# Designing a nanobody against an Imm8 family immunity protein

The target, an Imm8 family immunity protein from Gammaproteobacteria: RYITRKVRLKPEVKSYDCIDYDPIDTYKFDDPDDVDFWINFTIGPVDFDGGDNFQVRVATFSNIGRNESPRHCILIDKFSFSQVISKVSEFLSKCEGRDWEEVSIKLSEFMCWEFQDYKPYREE

The starting nanobody: QVQLQESGGGLVQAGGSLRLSCKASGIPASNFLVTWYRQAPGKERELVALIYRSGFIETVDSVKGRFTISRDNVQNTVYLEMNNLKPEDTAVYYCNAENPYTGIQYWGQGTQVTVSS

Modelled complex:
């Protein structure tokens, strides 16, 4: 039987911007096989306006293997904005929660949350 | 004490298969971003494959279809299954576990893979 309890909060992308490559959604890279830059995503609950800012690195695999962590990075073979959005959607699919704090913590596995350094660290 | 111990390397002929193991102790591997890297002599270390806490995986294009990363939570072990090995896969393979929230990392000591023609 389907459970009828209250639906959990679902995150969605509200907007995006990239300081270095503006507008990122139509930007044509000279070498899409060799990229390494940061995108900001504004992510908030489906039923609400606004959200928090999350920064994520977009890098081709060759740019990660030199003493750099793949943490908070979307790894791709060749830059495609649609592929980046698809990967962000995959991450978001794992980030539902009971409240925004729970959702934000889950999102912070994949992306750098703008408030990560301002909130008290919680140990499990 | 946190430790990562790689095993399963060795000498194999081209076209052969190996399965590398990264056994974790002192941490549950399922709570970490676990990455396999490799470093050939005279070359920079490069990422091969990774597995997120969530179970999502990424594999570098040059080994996609040949290498598969997986995790066994009961054995607390992350595997790299390598098929159709080529001489250019010759390298020391390293396991890394990183806490995605704090950035703290642990490294194994590496296991040698040598692929002869």
């Amino acid at each position: 039987r389907y459970i009828t309890r209250k639906v959990r909060l679902k995150p969605e992308v509200k907007s995006y911007d990239c300081i270095d490559y503006d507008p990122i959604d139509t930007y044509k890279f000279d070498d899409p096989d060799d990229v390494d830059f940061w995108i900001n995503f504004t992510i908030g609950p489906v039923d609400f306006d606004g959200g928090d800012n999350f920064q994520v690195r977009v890098a081709t695999f060759s740019n990660i293997g030199r003493n750099e962590s793949p943490r908070h990075c979307i790894l791709i073979d060749k830059f495609s904005f649609s592929q980046v959005i698809s990967k962000v959607s995959e991450f978001l699919s794992k980030c539902e929660g009971r409240d925004w704090e729970e959702v934000s913590i889950k999102l912070s596995e994949f992306m750098c949350w703008e408030f990560q350094d301002y909130k008290p660290y919680r140990e499990e | 004490q946190v430790q990562l111990q790689e095993s399963g390397g060795g000498l194999v002929q081209a076209g052969g298969s190996l399965r590398l193991s990264c056994k974790a102790s002192g941490i549950p591997a399922s709570n970490f971003l676990v990455t396999w890297y490799r470093q050939a002599p005279g070359k920079e270390r490069e990422l091969v494959a990774l597995i997120y806490r969530s179970g999502f995986i990424e594999t570098v294009d040059s080994v996609k279809g040949r290498f598969t990363i997986s995790r066994d939570n009961v054995q607390n072990t992350v595997y790299l299954e390598m098929n159709n090995l080529k001489p250019e896969d010759t390298a020391v393979y390293y396991c890394n576990a990183e806490n995605p929230y704090t950035g703290i990392q642990y490294w194994g000591q590496g296991t040698q893979v040598t692929v002869s023609s």

The site combined a target loop carrying S69, P70, R71 and H72, the adjoining strand with C73 and L75, and helices bearing F61, E90, F91, K94, E109 and F110. The nanobody met it with all three CDRs and part of its framework. Residues are numbered sequentially along each chain, not by an antibody scheme.

All structures and outcomes here came from computation, and none was measured at the bench. Each trial made one mutation in the binder and compared it with the parent sequence, the best design up to that point.

## Trial 1: L33V

L33V, in CDR1, lowered predicted affinity. The leucine had rested against target P70, and valine, shorter by a carbon, may not have reached the proline ring. The variant could not be placed reliably on the target, so its contacts were unknown.

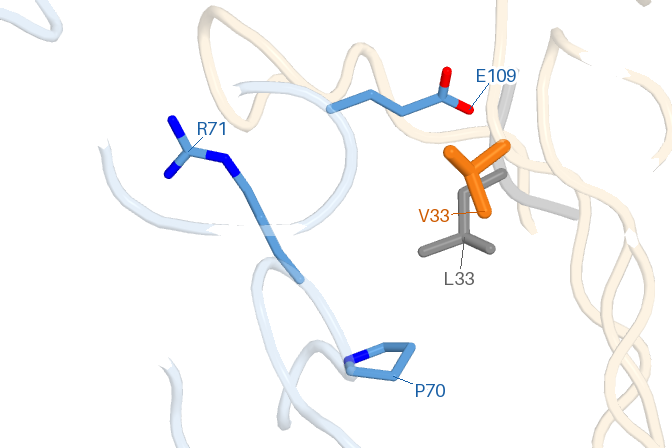
L33V beside target P70, R71 and E109, with the old side chain gray, the new one orange and target residues blue. In every panel, a dashed line is a polar contact in that particular model; the text follows the consensus of the predictions, so the two can differ.

## Trial 2: L33F

With L33F, predicted affinity fell sharply, and again no dependable pose emerged. Phenylalanine kept the hydrophobic character but added a rigid ring. Since smaller and larger replacements both fared worse, the space beside target P70 probably suited leucine's particular shape.

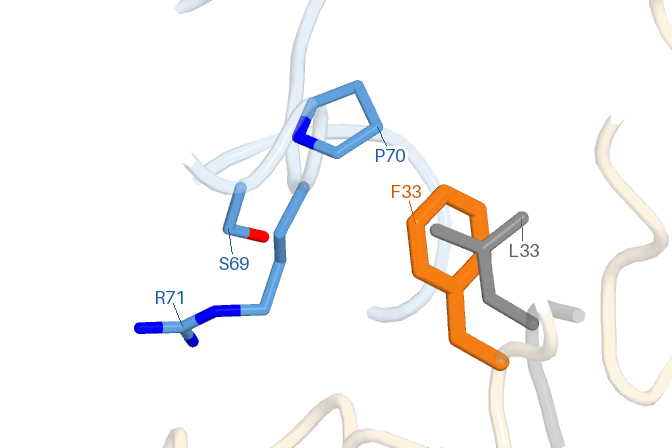
L33F with target S69, P70 and R71.

## Trial 3: E98G

E98G, in CDR3, made the modelled interaction much weaker. The glutamate had hydrogen-bonded to target S69 and lain against the positively charged R71. Glycine has no side chain for either role and may also have loosened CDR3, though the pose was too uncertain to tell.

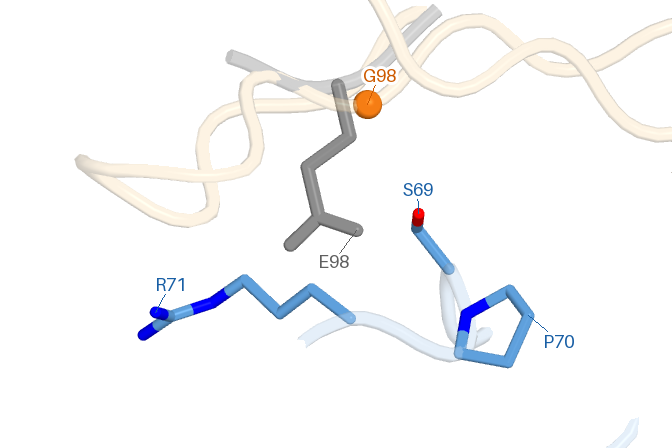
E98G with target S69, P70 and R71.

## Trial 4: R53T

R53T, in CDR2, left predicted affinity about level. Arginine had packed against target E109, forming a salt bridge and a backbone hydrogen bond with it. Threonine kept the packing and backbone bond and exchanged the salt bridge for another hydrogen bond. Binder L33 lost touch with target P70, and binder P100 lost its bond to target H72. The positive charge seemed dispensable, but the parent sequence stayed.

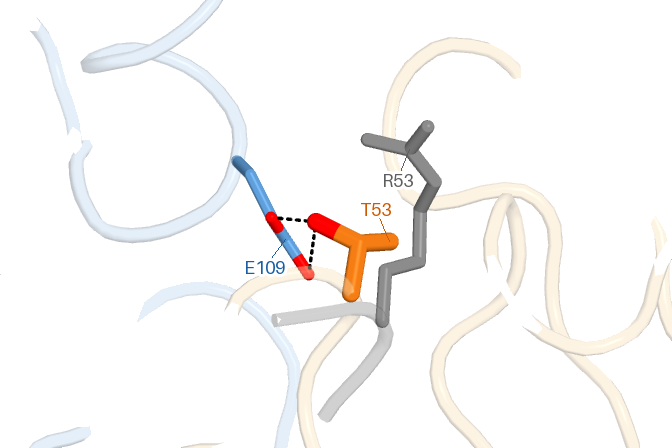
R53T next to target E109.

## Trial 5: Y101H

The modelled interaction weakened with Y101H, in CDR3. Tyrosine had packed against target S108 and E109 while its backbone bonded to target R71. Histidine retained the R71 and E109 contacts but lost S108, suggesting that its smaller ring covered the helix less well. A new salt bridge from binder E98 to target R71 did not compensate.

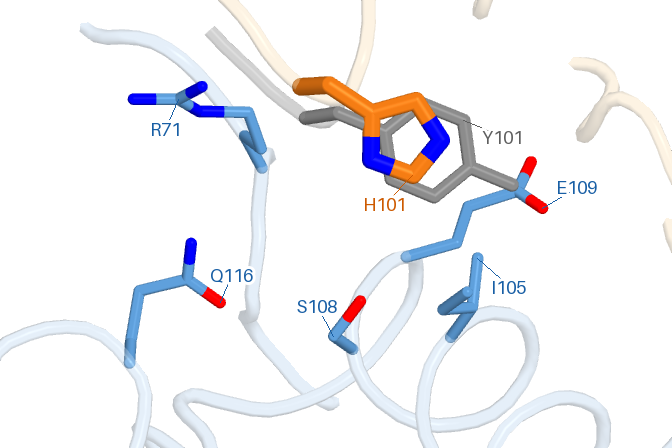
Y101H among target R71, I105, S108, E109 and Q116.

## Trial 6: Y101Q

Predicted affinity also fell with Y101Q, and the model gave no trustworthy arrangement to inspect. Glutamine is polar and flexible, without tyrosine's broad face. Together with the histidine result, this suggested that the target surface at S108 and E109 favored a large aromatic ring.

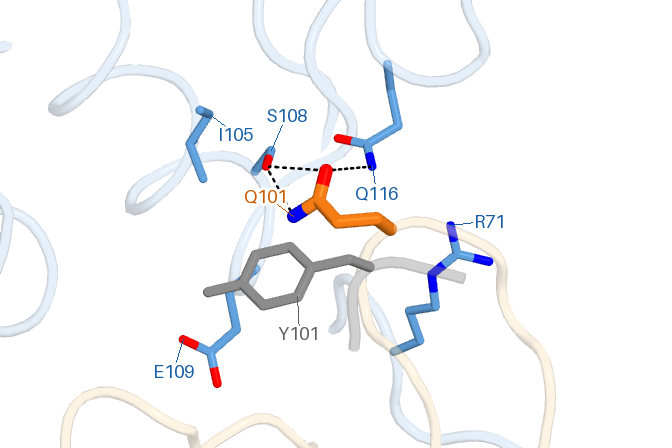
Y101Q among target R71, I105, S108, E109 and Q116.

## Trial 7: S54A

S54A, in CDR2, raised predicted affinity greatly. Serine had only grazed target K94, E109 and F110. Alanine packed against F110, and its backbone hydrogen-bonded to E109. A hydroxyl is costly to bury without a partner, so removing it plausibly let the loop settle against the phenylalanine. This variant became the parent sequence.

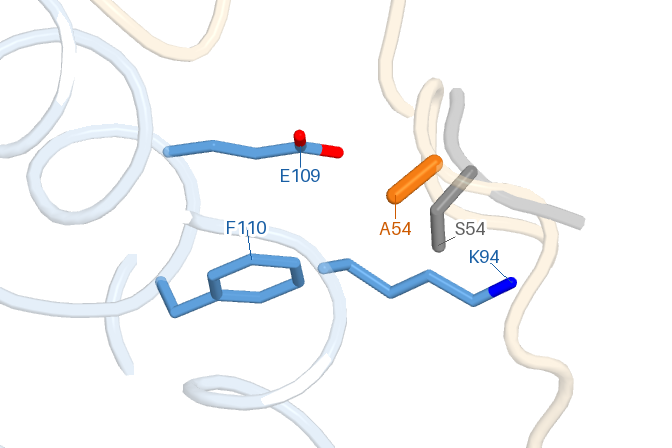
S54A with target K94, E109 and F110.

## Trial 8: G103S

G103S, in CDR3, weakened the modelled interaction. Glycine had hardly reached target R71, whereas serine packed against it. Meanwhile, the backbone hydrogen bonds from binder P100 to target H72 and from binder Y101 to target Q116 disappeared. The added side chain may have disturbed a loop shape that glycine allowed, but the contacts did not establish the cause.

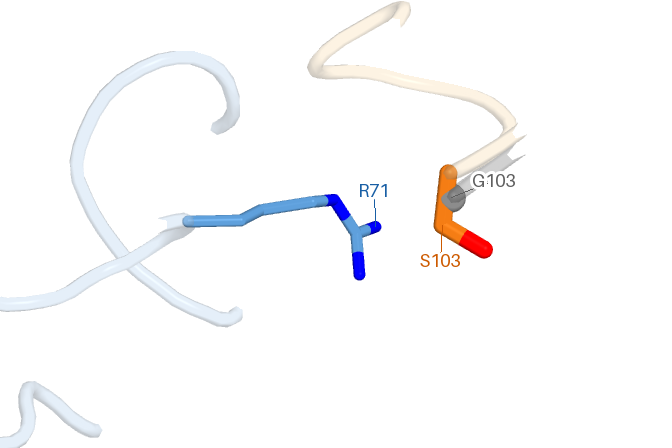
G103S next to target R71.

## Trial 9: R53A

R53A made little difference to predicted affinity and was not kept. Alanine gave up both the salt bridge and the packing with target E109, preserving only the backbone hydrogen bond. As with threonine, the main chain appeared to provide what mattered here.

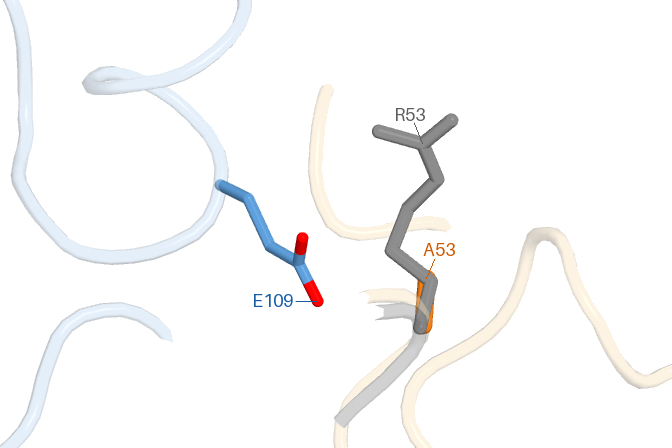
R53A next to target E109.

## Trial 10: Y52R

The modelled interaction grew stronger with Y52R, in CDR2. Tyrosine had hydrogen-bonded to the backbone of target C73 and packed against target F91 and F110. Arginine did the same and also bonded to the backbone of P70 and R71. Its guanidinium group can donate hydrogen bonds in several directions, which likely suited the loop's carbonyls.

Y52R was carried forward. It lost the same CDR3 bonds to target H72 and Q116 as G103S had, so those bonds were evidently not essential.

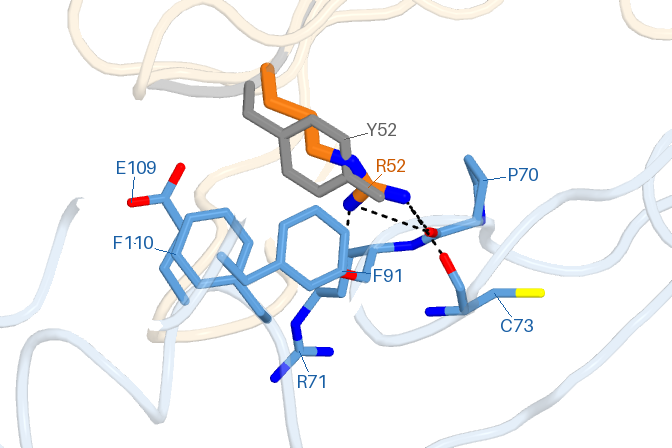
Y52R among target P70, R71, C73, F91, E109 and F110.

## Trial 11: F56I

Predicted affinity rose with F56I, also in CDR2, and the mutation joined the parent sequence. Both side chains packed against target E90, F91, K94 and F110, so their own contacts did not explain the gain. Binder A54 newly packed against K94, hinting that the more compact isoleucine let the loop sit closer.

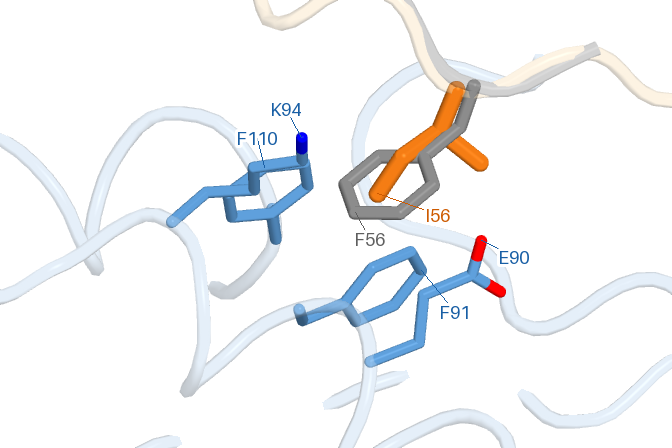
F56I against target E90, F91, K94 and F110.

## Trial 12: A54V

A54V left the modelled interaction essentially unchanged and was not adopted. Valine packed against target K94 and F110 as alanine had, but the backbone bonds from binder positions 53 and 54 to target E109 vanished. Binder I56 lost contact with target F110, while binder Y101 lost target S108 and gained a hydrogen bond to E109. The extra nonpolar bulk seemed to be accommodated without net benefit.

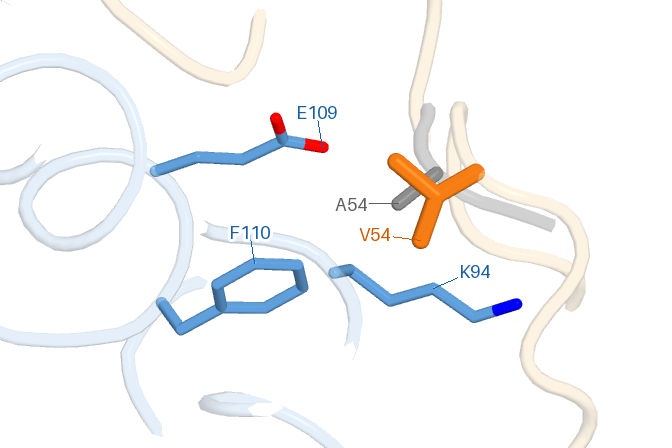
A54V with target K94, E109 and F110.

## Trial 13: E98Y

E98Y brought a steep fall in predicted affinity. In this parent sequence, the glutamate hydrogen-bonded to target S69 and both packed against and formed a salt bridge with target R71. The tyrosine variant had no reliable pose. Like glycine, it lacked the carboxylate, which pointed to a need for an acidic group here.

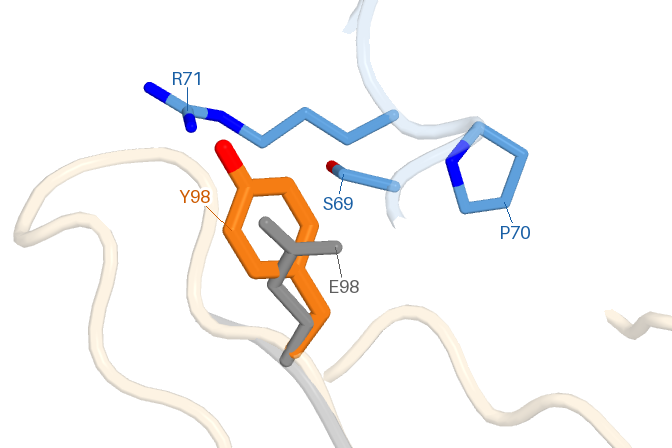
E98Y, overlaid on the earlier design's pose, with target S69, P70 and R71.

## Trial 14: R53Y

With R53Y, the modelled interaction became far weaker. Tyrosine still packed against target E109 but lost the salt bridge and backbone hydrogen bond. Binder A54 also lost its hold on target E109 and F110, and binder Y101 left target S108. Because threonine and alanine had been tolerated, the likely problem was the bulky ring displacing CDR2, rather than the missing charge.

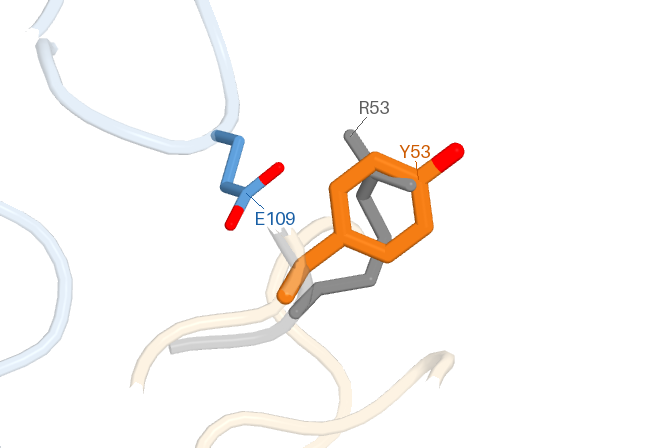
R53Y next to target E109.

## Trial 15: R52L

Predicted affinity dropped a long way with R52L. Leucine kept contact with target F110 but lost F91, and its side chain could not hydrogen-bond to the backbone of target P70, R71 or C73. Binder E58 also lost contact with target L75. Tyrosine and arginine had both offered reach and a hydrogen-bond donor, which this position apparently needed.

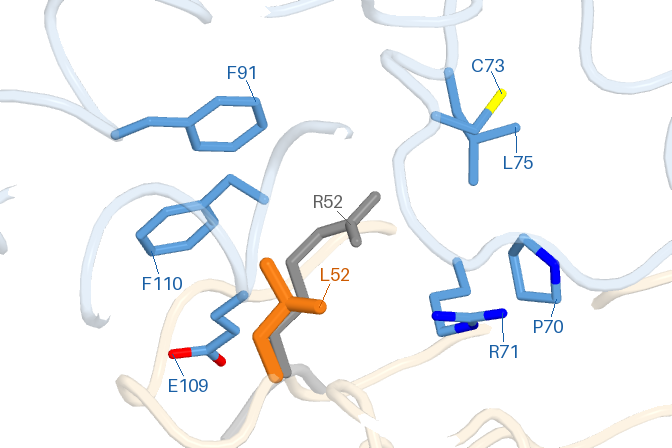
R52L among target P70, R71, C73, L75, F91, E109 and F110.

## Trial 16: I56S

I56S weakened the modelled interaction severely. Isoleucine had packed against target E90, F91, K94 and F110, whereas serine merely brushed E90 and K94. Binder R52 also lost its bonds to the backbone of target P70 and R71. Hydrophobic bulk at position 56 therefore probably both covered the aromatic patch and steadied the nearby arginine.

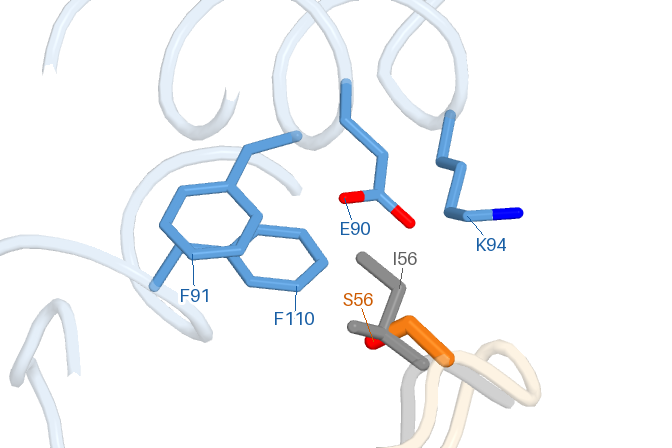
I56S with target E90, F91, K94 and F110.

## The final design

The best design carried Y52R+S54A+F56I: QVQLQESGGGLVQAGGSLRLSCKASGIPASNFLVTWYRQAPGKERELVALIRRAGIIETVDSVKGRFTISRDNVQNTVYLEMNNLKPEDTAVYYCNAENPYTGIQYWGQGTQVTVSS

All three mutations lay in CDR2. Predicted affinity was far higher than at the start, and the interface was modelled with confidence.

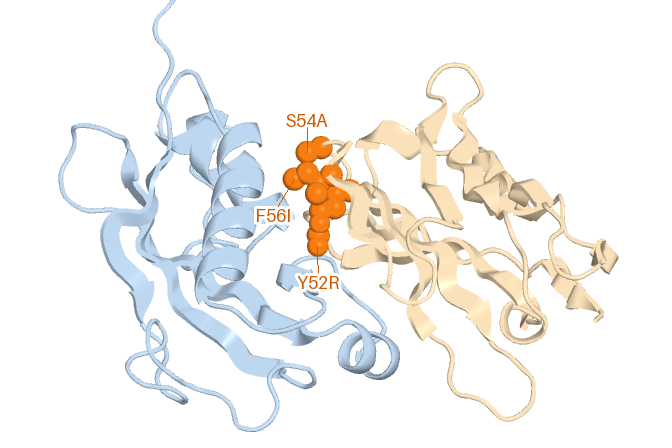
The final complex, with the target pale blue, the binder pale orange and the changed side chains as orange spheres.

## What this target wants from a binder

The predictions favored a CDR2 fitted closely to target F91, K94 and F110. Binder position 52 did best with arginine, a long donor reaching the backbone of target P70, R71 and C73. Position 54 favored a small nonpolar residue, alanine or valine, and position 56 a hydrophobic one, with isoleucine ahead of phenylalanine. Position 53 accepted arginine, threonine or alanine, all of which preserved its backbone bond to target E109.

Outside CDR2, the predictions favored keeping binder L33 against target P70, E98 beside target S69 and R71, Y101 on the helix at target S108 and E109, and glycine at 103. Framework residues L47 and V60 covered target F61 but were never varied.

The changes to avoid, by these predictions, were serine at 54 or 56, leucine at 52, a bulky ring at 53, a smaller or larger residue at 33, a smaller polar residue at 101, and loss of the acid at 98.